The target is a bacterial sulfurtransferase of the TusA family. The site bound by the antibody Fv in this exercise is a mostly helical surface with an adjoining loop, where hydrophobic side chains lie alongside several arginines and lysines.

Target sequence: MSDIVDARGLSCPQPVILTRGRIKQLESGTFTVLVDNGTAKENVIRAAEKRGWKLTAEEKKQDDFKLLFSKE

Starting Fv: VH: DVQLVESGGGLVQPGGSRKLSCAASGFTISEYMMHWVRQAPEKGLEWVAYIFDKRDLAYYADTVKGRFTISRDNPKNTLFLQMTSLRSEDTAMYYCARGDLGDGGYYNDIDVWGAGTTVTVSS VL: DIQLTQSPASLAVSLGQRVTISCRASESLVEIDTDFLQWYQQKPGQPPKLLIYAASNLASGVPARFSGSGSGTDFSLNIHPVEEDDIAMYFCQQGLSIQYTFGGGTKLEIK

Modelled complex:
Amino acid sequence: MSDIVDARGLSCPQPVILTRGRIKQLESGTFTVLVDNGTAKENVIRAAEKRGWKLTAEEKKQDDFKLLFSKE
Amino acid sequence: DVQLVESGGGLVQPGGSRKLSCAASGFTISEYMMHWVRQAPEKGLEWVAYIFDKRDLAYYADTVKGRFTISRDNPKNTLFLQMTSLRSEDTAMYYCARGDLGDGGYYNDIDVWGAGTTVTVSS
Amino acid sequence: DIQLTQSPASLAVSLGQRVTISCRASESLVEIDTDFLQWYQQKPGQPPKLLIYAASNLASGVPARFSGSGSGTDFSLNIHPVEEDDIAMYFCQQGLSIQYTFGGGTKLEIK
Repeated sequence: MSDIVDARGLSCPQPVILTRGRIKQLESGTFTVLVDNGTAKENVIRAAEKRGWKLTAEEKKQDDFKLLFSKE
Repeated sequence: DVQLVESGGGLVQPGGSRKLSCAASGFTISEYMMHWVRQAPEKGLEWVAYIFDKRDLAYYADTVKGRFTISRDNPKNTLFLQMTSLRSEDTAMYYCARGDLGDGGYYNDIDVWGAGTTVTVSS
Repeated sequence: DIQLTQSPASLAVSLGQRVTISCRASESLVEIDTDFLQWYQQKPGQPPKLLIYAASNLASGVPARFSGSGSGTDFSLNIHPVEEDDIAMYFCQQGLSIQYTFGGGTKLEIK
């Protein structure tokens, strides 16, 4: 199973807080973030990119977003 | 009036267990991120745990991880802290506290605190 | 974890004077255009009380003689004029990491 941060159902700023925490643990590699609204998506992407992680895939299913990040 | 009242403290031997309760009134506990924060005698504040307002997802300080469990009973409007494998370093005043999700609730500030209950771990 | 270092550890001032308490974070507390830094007051024998949230916003019911400033890693709590009711411990707190942390506290006394 891949490394997943499930932040669905969490209010701002918690999706970013959890994403930030996982990034600190990993330093490099790949992981996925699950969010359930566009604002959380935008904030999570911005937080990850600020730290050198690239969004390599995005999948939308109804109101849920699955965001795949990688950093070499 | 918004109020948090802790109970369940007392003297306990090392290695023992204790469950703290926090009765909330004036607001619905499941709508707020809830915390336990402790303060050893004549020391500063140490965050212990929180549980999120919308999920039964909880996080813990490294000093208590694996030994303490935060939980709540939403019908009873009550927060709990189950403590096990207690150590002398766990001796403290334990505060129940409410995360601010009203005006300014984006900042992870803590706006309502109980008066605390004391746990003393001594042989 | 994000360490918060407060200074001074204690101080004593005369009534009516200005007090500045410093809080320094081991890394920036800015995310989503917001500083995740709060200040609390704890009077003797009482639980903490929120004074300032998001670095500079005064909590409801807190007198205007309290103010917060700073951003990023360096923050200050200012009290002017100091009154006898301000005898307390003061703590900063960050809410940016999963593991919340508090500063070590600053004890304010009136001489």

The structures and outcomes here are all computed predictions, with no binding measurements behind them. Residues are numbered sequentially along each chain, not by an antibody scheme.

At the start, heavy-chain Phe52, Arg55, Tyr59 and Asn108 meet the target between Asp6 and Leu18. The light chain adds nonpolar contacts, and its Glu27 and Glu31 pair with basic target residues. Each round mutates the best design so far, called the template, and is judged against it.

What happens when light-chain CDR-L3 receives L96Q?

The variant ranks far lower, and the starting design remains the template. Light-chain Leu96 rests against target Arg20, whereas with glutamine the Fv cannot be placed reliably on the target. Arginine has a hydrocarbon stem beneath its charged tip, and leucine probably suits that stem better than a polar amide does.

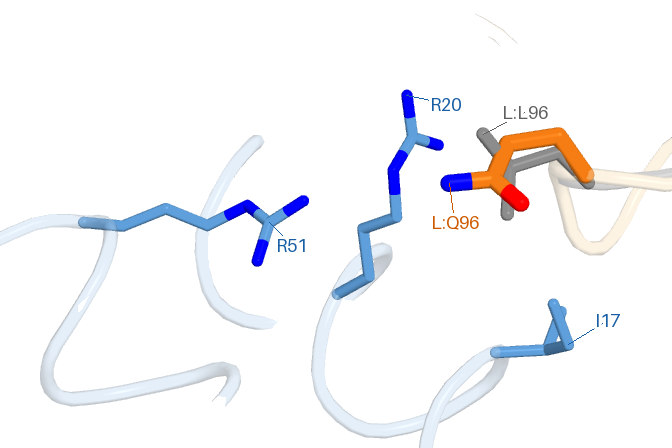
Light-chain L96Q is overlaid on the earlier pose, with the old side chain gray, the new one orange, and target Ile17, Arg20 and Arg51 blue. Throughout, dashed lines are the polar contacts of just the one model drawn; the text counts only contacts that most of the models share.

How does heavy-chain Y106K, in CDR-H3, compare with the template?

Predicted affinity is higher, so Y106K is carried forward. Tyrosine and lysine both only graze target Cys12 and Pro13, and light-chain Ile32 loses its packing against target Pro13. These contacts do not explain the gain.

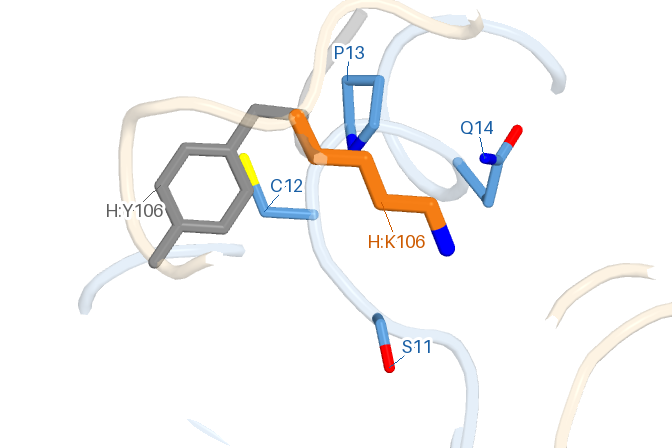
Heavy-chain Y106K is shown beside target Ser11, Cys12, Pro13 and Gln14.

Where does a variant with heavy-chain F52K and K106L rank?

It comes out far behind in the prediction, and neither mutation is kept. In the template, heavy-chain Phe52 of CDR-H2 lies against target Leu10 and Gln14, while heavy-chain Lys106 only skims the target loop. The variant has no dependable pose to inspect. Putting a charge where an aromatic ring covers a leucine is a plausible cause, though this round cannot separate the mutations.

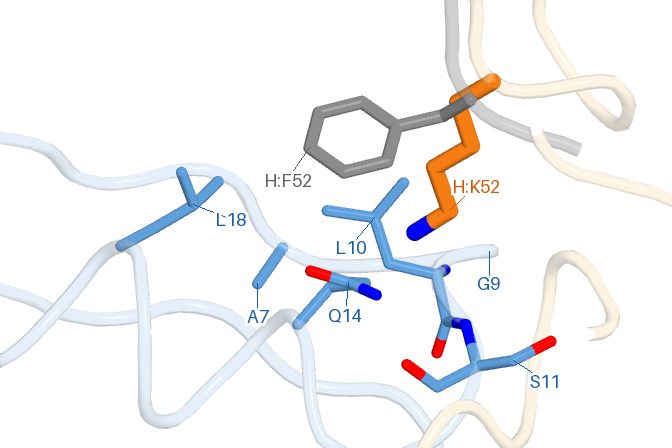
Heavy-chain F52K is superimposed on the earlier pose, among target Ala7, Gly9, Leu10, Ser11, Gln14 and Leu18.

What follows from pairing light-chain I32L and S97D?

The pair ranks higher and joins Y106K in the template. In CDR-L1, light-chain Leu32 packs against target Val16 and Asn43, as isoleucine does before it. In CDR-L3, light-chain Ser97 hardly reaches target Ile17 and Arg20, but aspartate forms salt bridges with target Arg20 and Lys24. Adding a carboxylate at this basic patch is the likelier source of the gain, although neither mutation is tested alone.

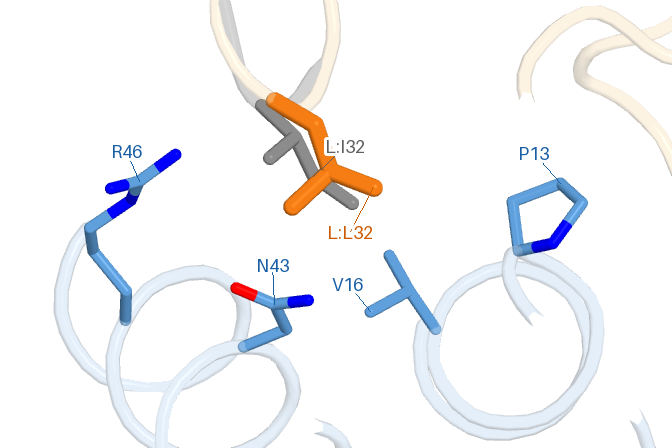
Light-chain I32L appears with target Pro13, Val16, Asn43 and Arg46.

How do light-chain G95S and Q99L, both in CDR-L3, affect the prediction?

Predicted affinity is lower, and the template stands. Light-chain position 95 brushes target Ile17 as either glycine or serine, and position 99 has no lasting target contact in either form. Elsewhere, light-chain Ile98 gains packing against target Ile17, but heavy-chain Asp53 loses a hydrogen bond to target Ser11, and light-chain Asp33 loses a salt bridge to target Arg46. The effect may therefore be indirect, through the shape of the loop.

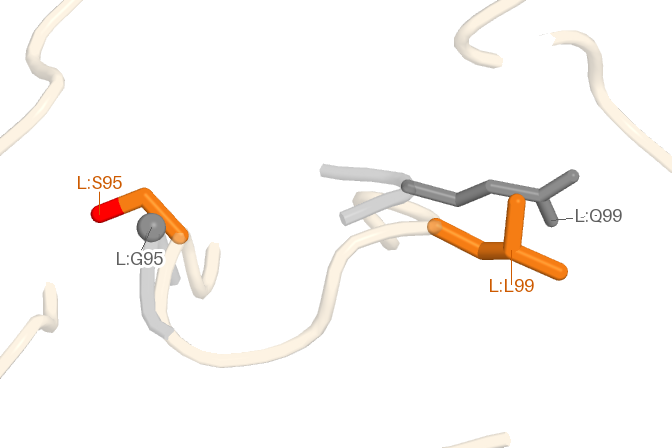
Light-chain G95S and Q99L are shown, with no target residue near enough to draw.

What comes of combining heavy-chain D53P with light-chain I98T?

The variant ranks about level with the template and is not adopted. Proline at heavy-chain position 53 gives up the hydrogen bond to target Ser11. Light-chain Thr98, branched like isoleucine, keeps the packing against target Leu18 and adds Ile17.

Other contacts shift too. The heavy-chain Gly102 backbone now bonds to target Ser11 and light-chain Leu32 reaches target Pro13, while the light chain loses the Val30 backbone bond to target Lys50 and the Asp33 bridge to target Arg46. Gains and losses may roughly cancel.

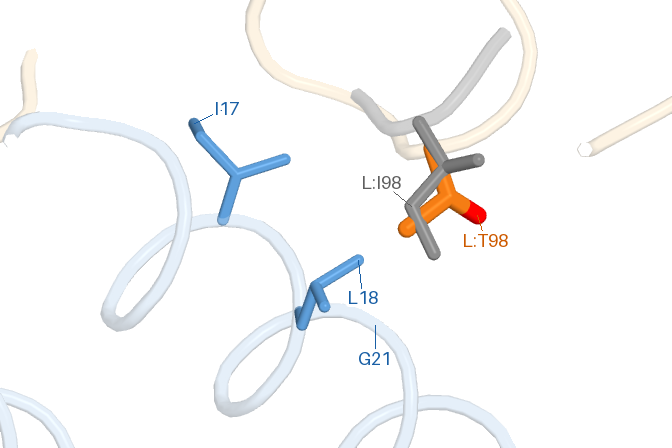
Light-chain I98T is drawn with target Ile17, Leu18 and Gly21.

How does the Fv fare with heavy-chain R55I and light-chain E27K?

It comes out behind in the prediction, so both mutations are dropped. Heavy-chain Arg55 hydrogen-bonds to the backbone of target Asp6 and Arg8 and lies along Gly9 and Leu10. Isoleucine has no side-chain donor and keeps only the Leu10 contact.

Light-chain Glu27 forms salt bridges with target Arg20 and Lys24, whereas lysine puts a positive charge near that same Lys24. Light-chain Glu31 also loses its bridge to target Lys50. Either the missing hydrogen bonds or the reversed charge could account for the decline.

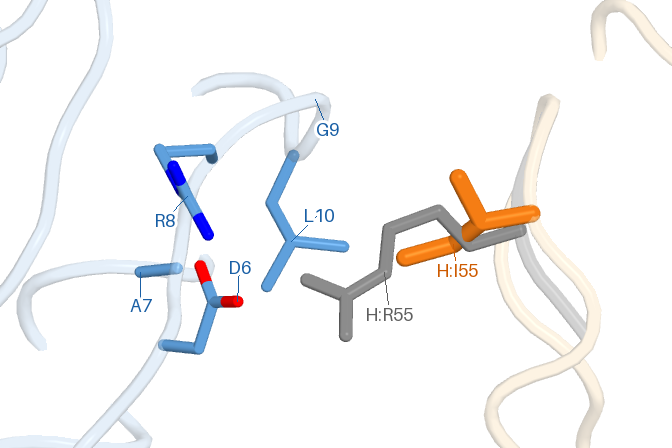
Heavy-chain R55I is shown with target Asp6, Ala7, Arg8, Gly9 and Leu10.

What does heavy-chain G104S do in CDR-H3?

Predicted affinity is essentially unchanged, and the template keeps its glycine. Neither residue holds a steady contact with the target, so the added hydroxyl seems to have little to offer or disturb.

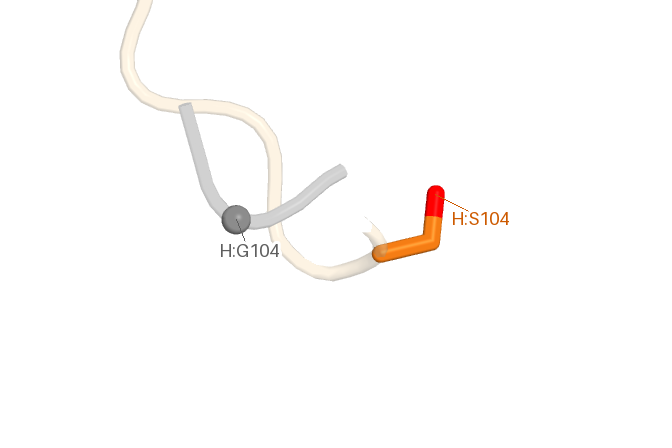
Heavy-chain G104S is shown with the old binder laid onto the new pose and no target residue within drawing range.

Where do light-chain F36L and G95Y leave the design?

They leave it ranked far lower, and both are discarded. Light-chain Phe36 packs against target Pro13, a favorable kind of contact between an aromatic ring and proline. Leucine loses that contact and only grazes target Ile17, while light-chain Tyr95, for all its bulk, touches Ile17 as faintly as glycine does.

Heavy-chain Tyr107 gains packing against target Cys12 and Pro13. However, hydrogen bonds disappear between heavy-chain Arg55 and the target Arg8 backbone and between heavy-chain Asn108 and target Gln14, as does the bridge from light-chain Glu27 to target Lys24. Changes across both chains suggest that the Fv sits differently, and either mutation could be responsible.

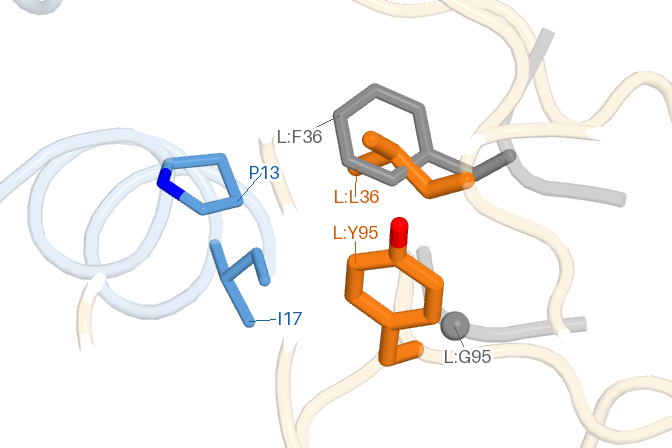
Light-chain F36L and G95Y appear beside target Pro13 and Ile17.

What is the effect of heavy-chain K106F together with N108T?

Predicted affinity is lower, leaving the template as it is. Heavy-chain position 106 packs against target Cys12 as either lysine or phenylalanine. Heavy-chain Asn108 rests on target Pro13 and hydrogen-bonds to Gln14, but threonine makes only glancing contact with those residues and Ile17. The bridge from light-chain Asp33 to target Arg46 is also lost. Threonine's shorter reach may be the problem, though a cost from K106F cannot be excluded.

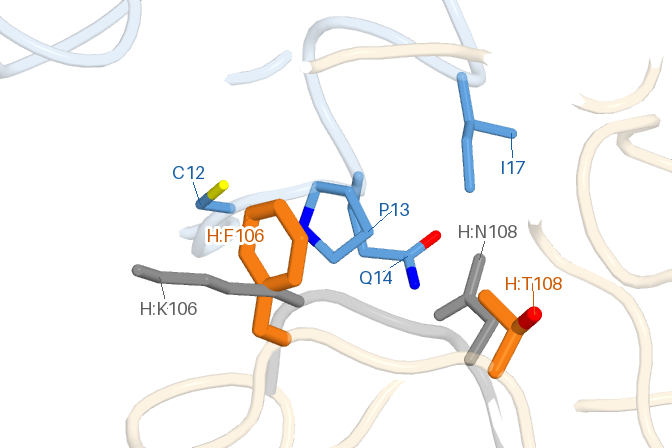
Heavy-chain N108T and K106F are drawn with target Cys12, Pro13, Gln14 and Ile17.

How does heavy-chain S30I, in CDR-H1, rank?

It ranks about the same and is not carried forward. Neither serine nor isoleucine engages the target consistently, so the extra hydrophobic surface apparently finds no partner.

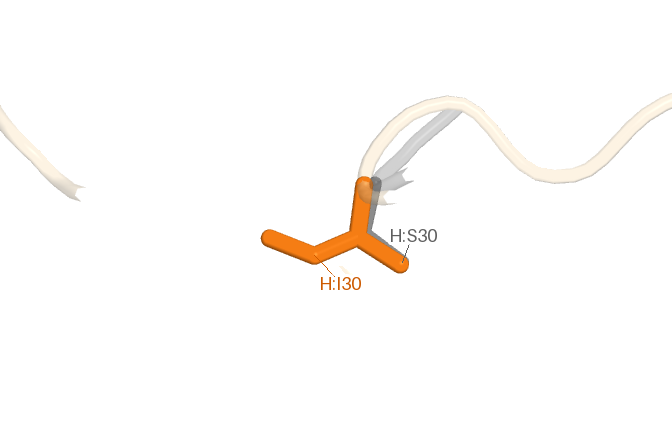
Heavy-chain S30I is shown without target residues, as none lies close enough.

What happens with heavy-chain N108Y and light-chain E27W?

This variant falls far behind in the prediction and is set aside. The mutations remove the heavy-chain amide that bonds to target Gln14 and the light-chain carboxylate that pairs with target Arg20 and Lys24. No trustworthy pose emerges, so the new contacts are unknown. Large aromatic rings probably fit poorly at one or both of these polar positions.

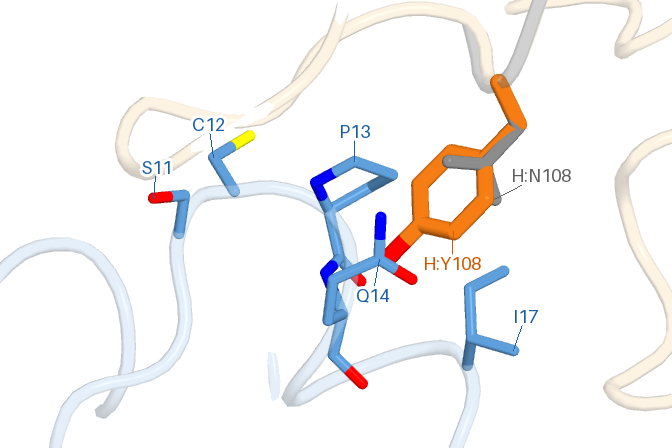
Heavy-chain N108Y is overlaid on the earlier pose near target Ser11, Cys12, Pro13, Gln14 and Ile17.

How does the combination of light-chain G95D and I98V compare?

Its predicted affinity is far lower, and the template is retained. Light-chain Ile98 packs against target Leu18, while the smaller valine only skims Ile17 and Leu18. Light-chain Asp95, like glycine, scarcely meets target Ile17.

Lost packing may contribute, but serine, tyrosine and aspartate at light-chain position 95 have now all appeared in lower-ranking variants. The loop may need glycine's small size or backbone freedom, although each replacement comes with a second mutation.

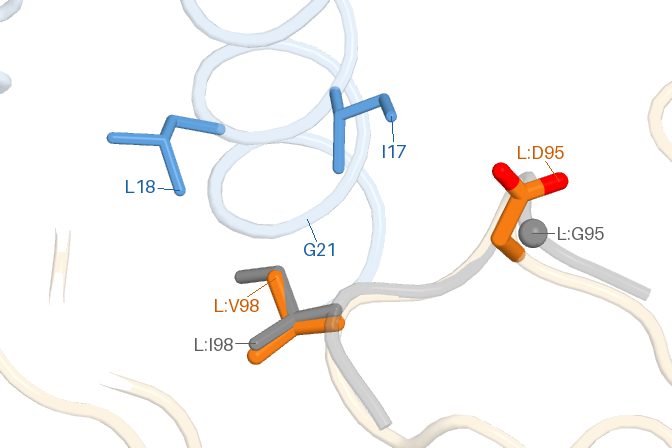
Light-chain I98V and G95D are shown with target Ile17, Leu18 and Gly21.

What results from light-chain V30L in CDR-L1?

The prediction is roughly a tie, so valine stays. The backbone of light-chain Val30 hydrogen-bonds to target Lys50, whereas leucine has no persistent contact, and light-chain Asp33 loses its bridge to target Arg46. Both interactions therefore look dispensable, which makes that bridge a weak explanation for the earlier declines.

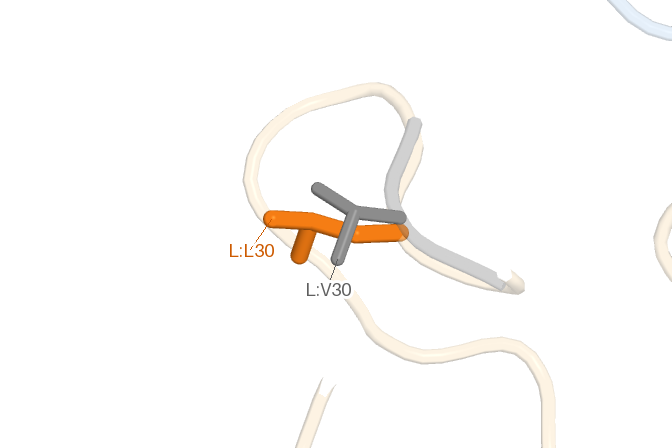
Light-chain V30L is pictured with no target residue close enough to include.

Where does heavy-chain K54G, in CDR-H2, place the design?

Its rank hardly moves, and the template is unchanged. Heavy-chain Lys54 only brushes target Gly9, and glycine makes no steady contact, so there seems little to lose. The bridge from light-chain Glu31 to target Lys50 also disappears without evident cost.

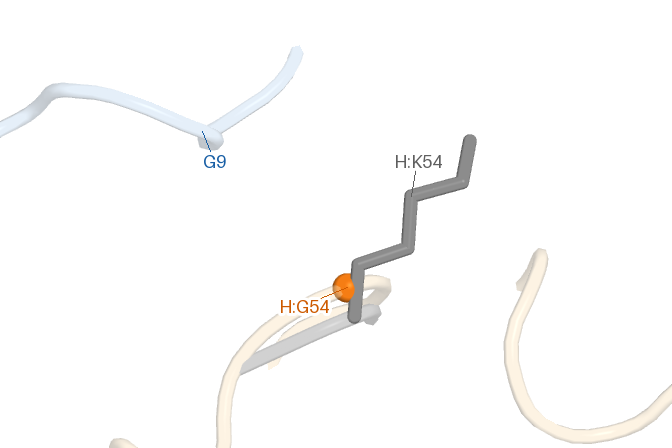
Heavy-chain K54G is shown next to target Gly9.

The best design overall is the template from the fourth round, carrying heavy-chain Y106K and light-chain I32L and S97D. It ranks far higher than the starting Fv, and its interface is modelled with confidence.

Final Fv: VH: DVQLVESGGGLVQPGGSRKLSCAASGFTISEYMMHWVRQAPEKGLEWVAYIFDKRDLAYYADTVKGRFTISRDNPKNTLFLQMTSLRSEDTAMYYCARGDLGDGGKYNDIDVWGAGTTVTVSS VL: DIQLTQSPASLAVSLGQRVTISCRASESLVELDTDFLQWYQQKPGQPPKLLIYAASNLASGVPARFSGSGSGTDFSLNIHPVEEDDIAMYFCQQGLDIQYTFGGGTKLEIK

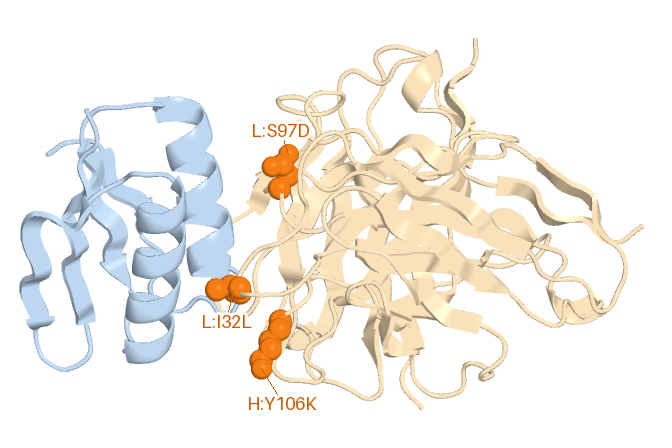
The whole final complex is shown with the target pale blue, the binder pale orange, and the side chains changed from the start as orange spheres.

Against this target, the predictions favor an acidic light-chain surface facing the basic helical residues. Light-chain Glu27 and Asp97 pair with target Arg20 and Lys24, and light-chain Glu31 pairs with target Lys50 and Arg51. Beside these charges, they favor nonpolar light-chain packing: Leu96 on target Arg20, Leu32 on target Val16 and Asn43, aromatic Phe36 on target Pro13, and Ile98 on target Leu18, where threonine also appears tolerable.

On the heavy chain, the favored design has aromatic Phe52 and Tyr59 over target Leu10 and Leu18 respectively. It also has side chains able to hydrogen-bond, with Arg55 reaching the target backbone at Asp6 and Arg8, and Asn108 reaching target Gln14. Lysine is preferred to tyrosine at heavy-chain position 106, for reasons the contacts leave open.

The predictions argue directly against glutamine at light-chain position 96. Less certainly, since the evidence comes from paired mutations, they argue against replacing light-chain Gly95 or Glu27, shrinking light-chain Phe36, putting a charge at heavy-chain position 52, or giving up the hydrogen bonds of heavy-chain Arg55 and Asn108. The mutations tried at the margins, at heavy-chain positions 30, 54 and 104 and light-chain position 30, leave predicted affinity about where it is.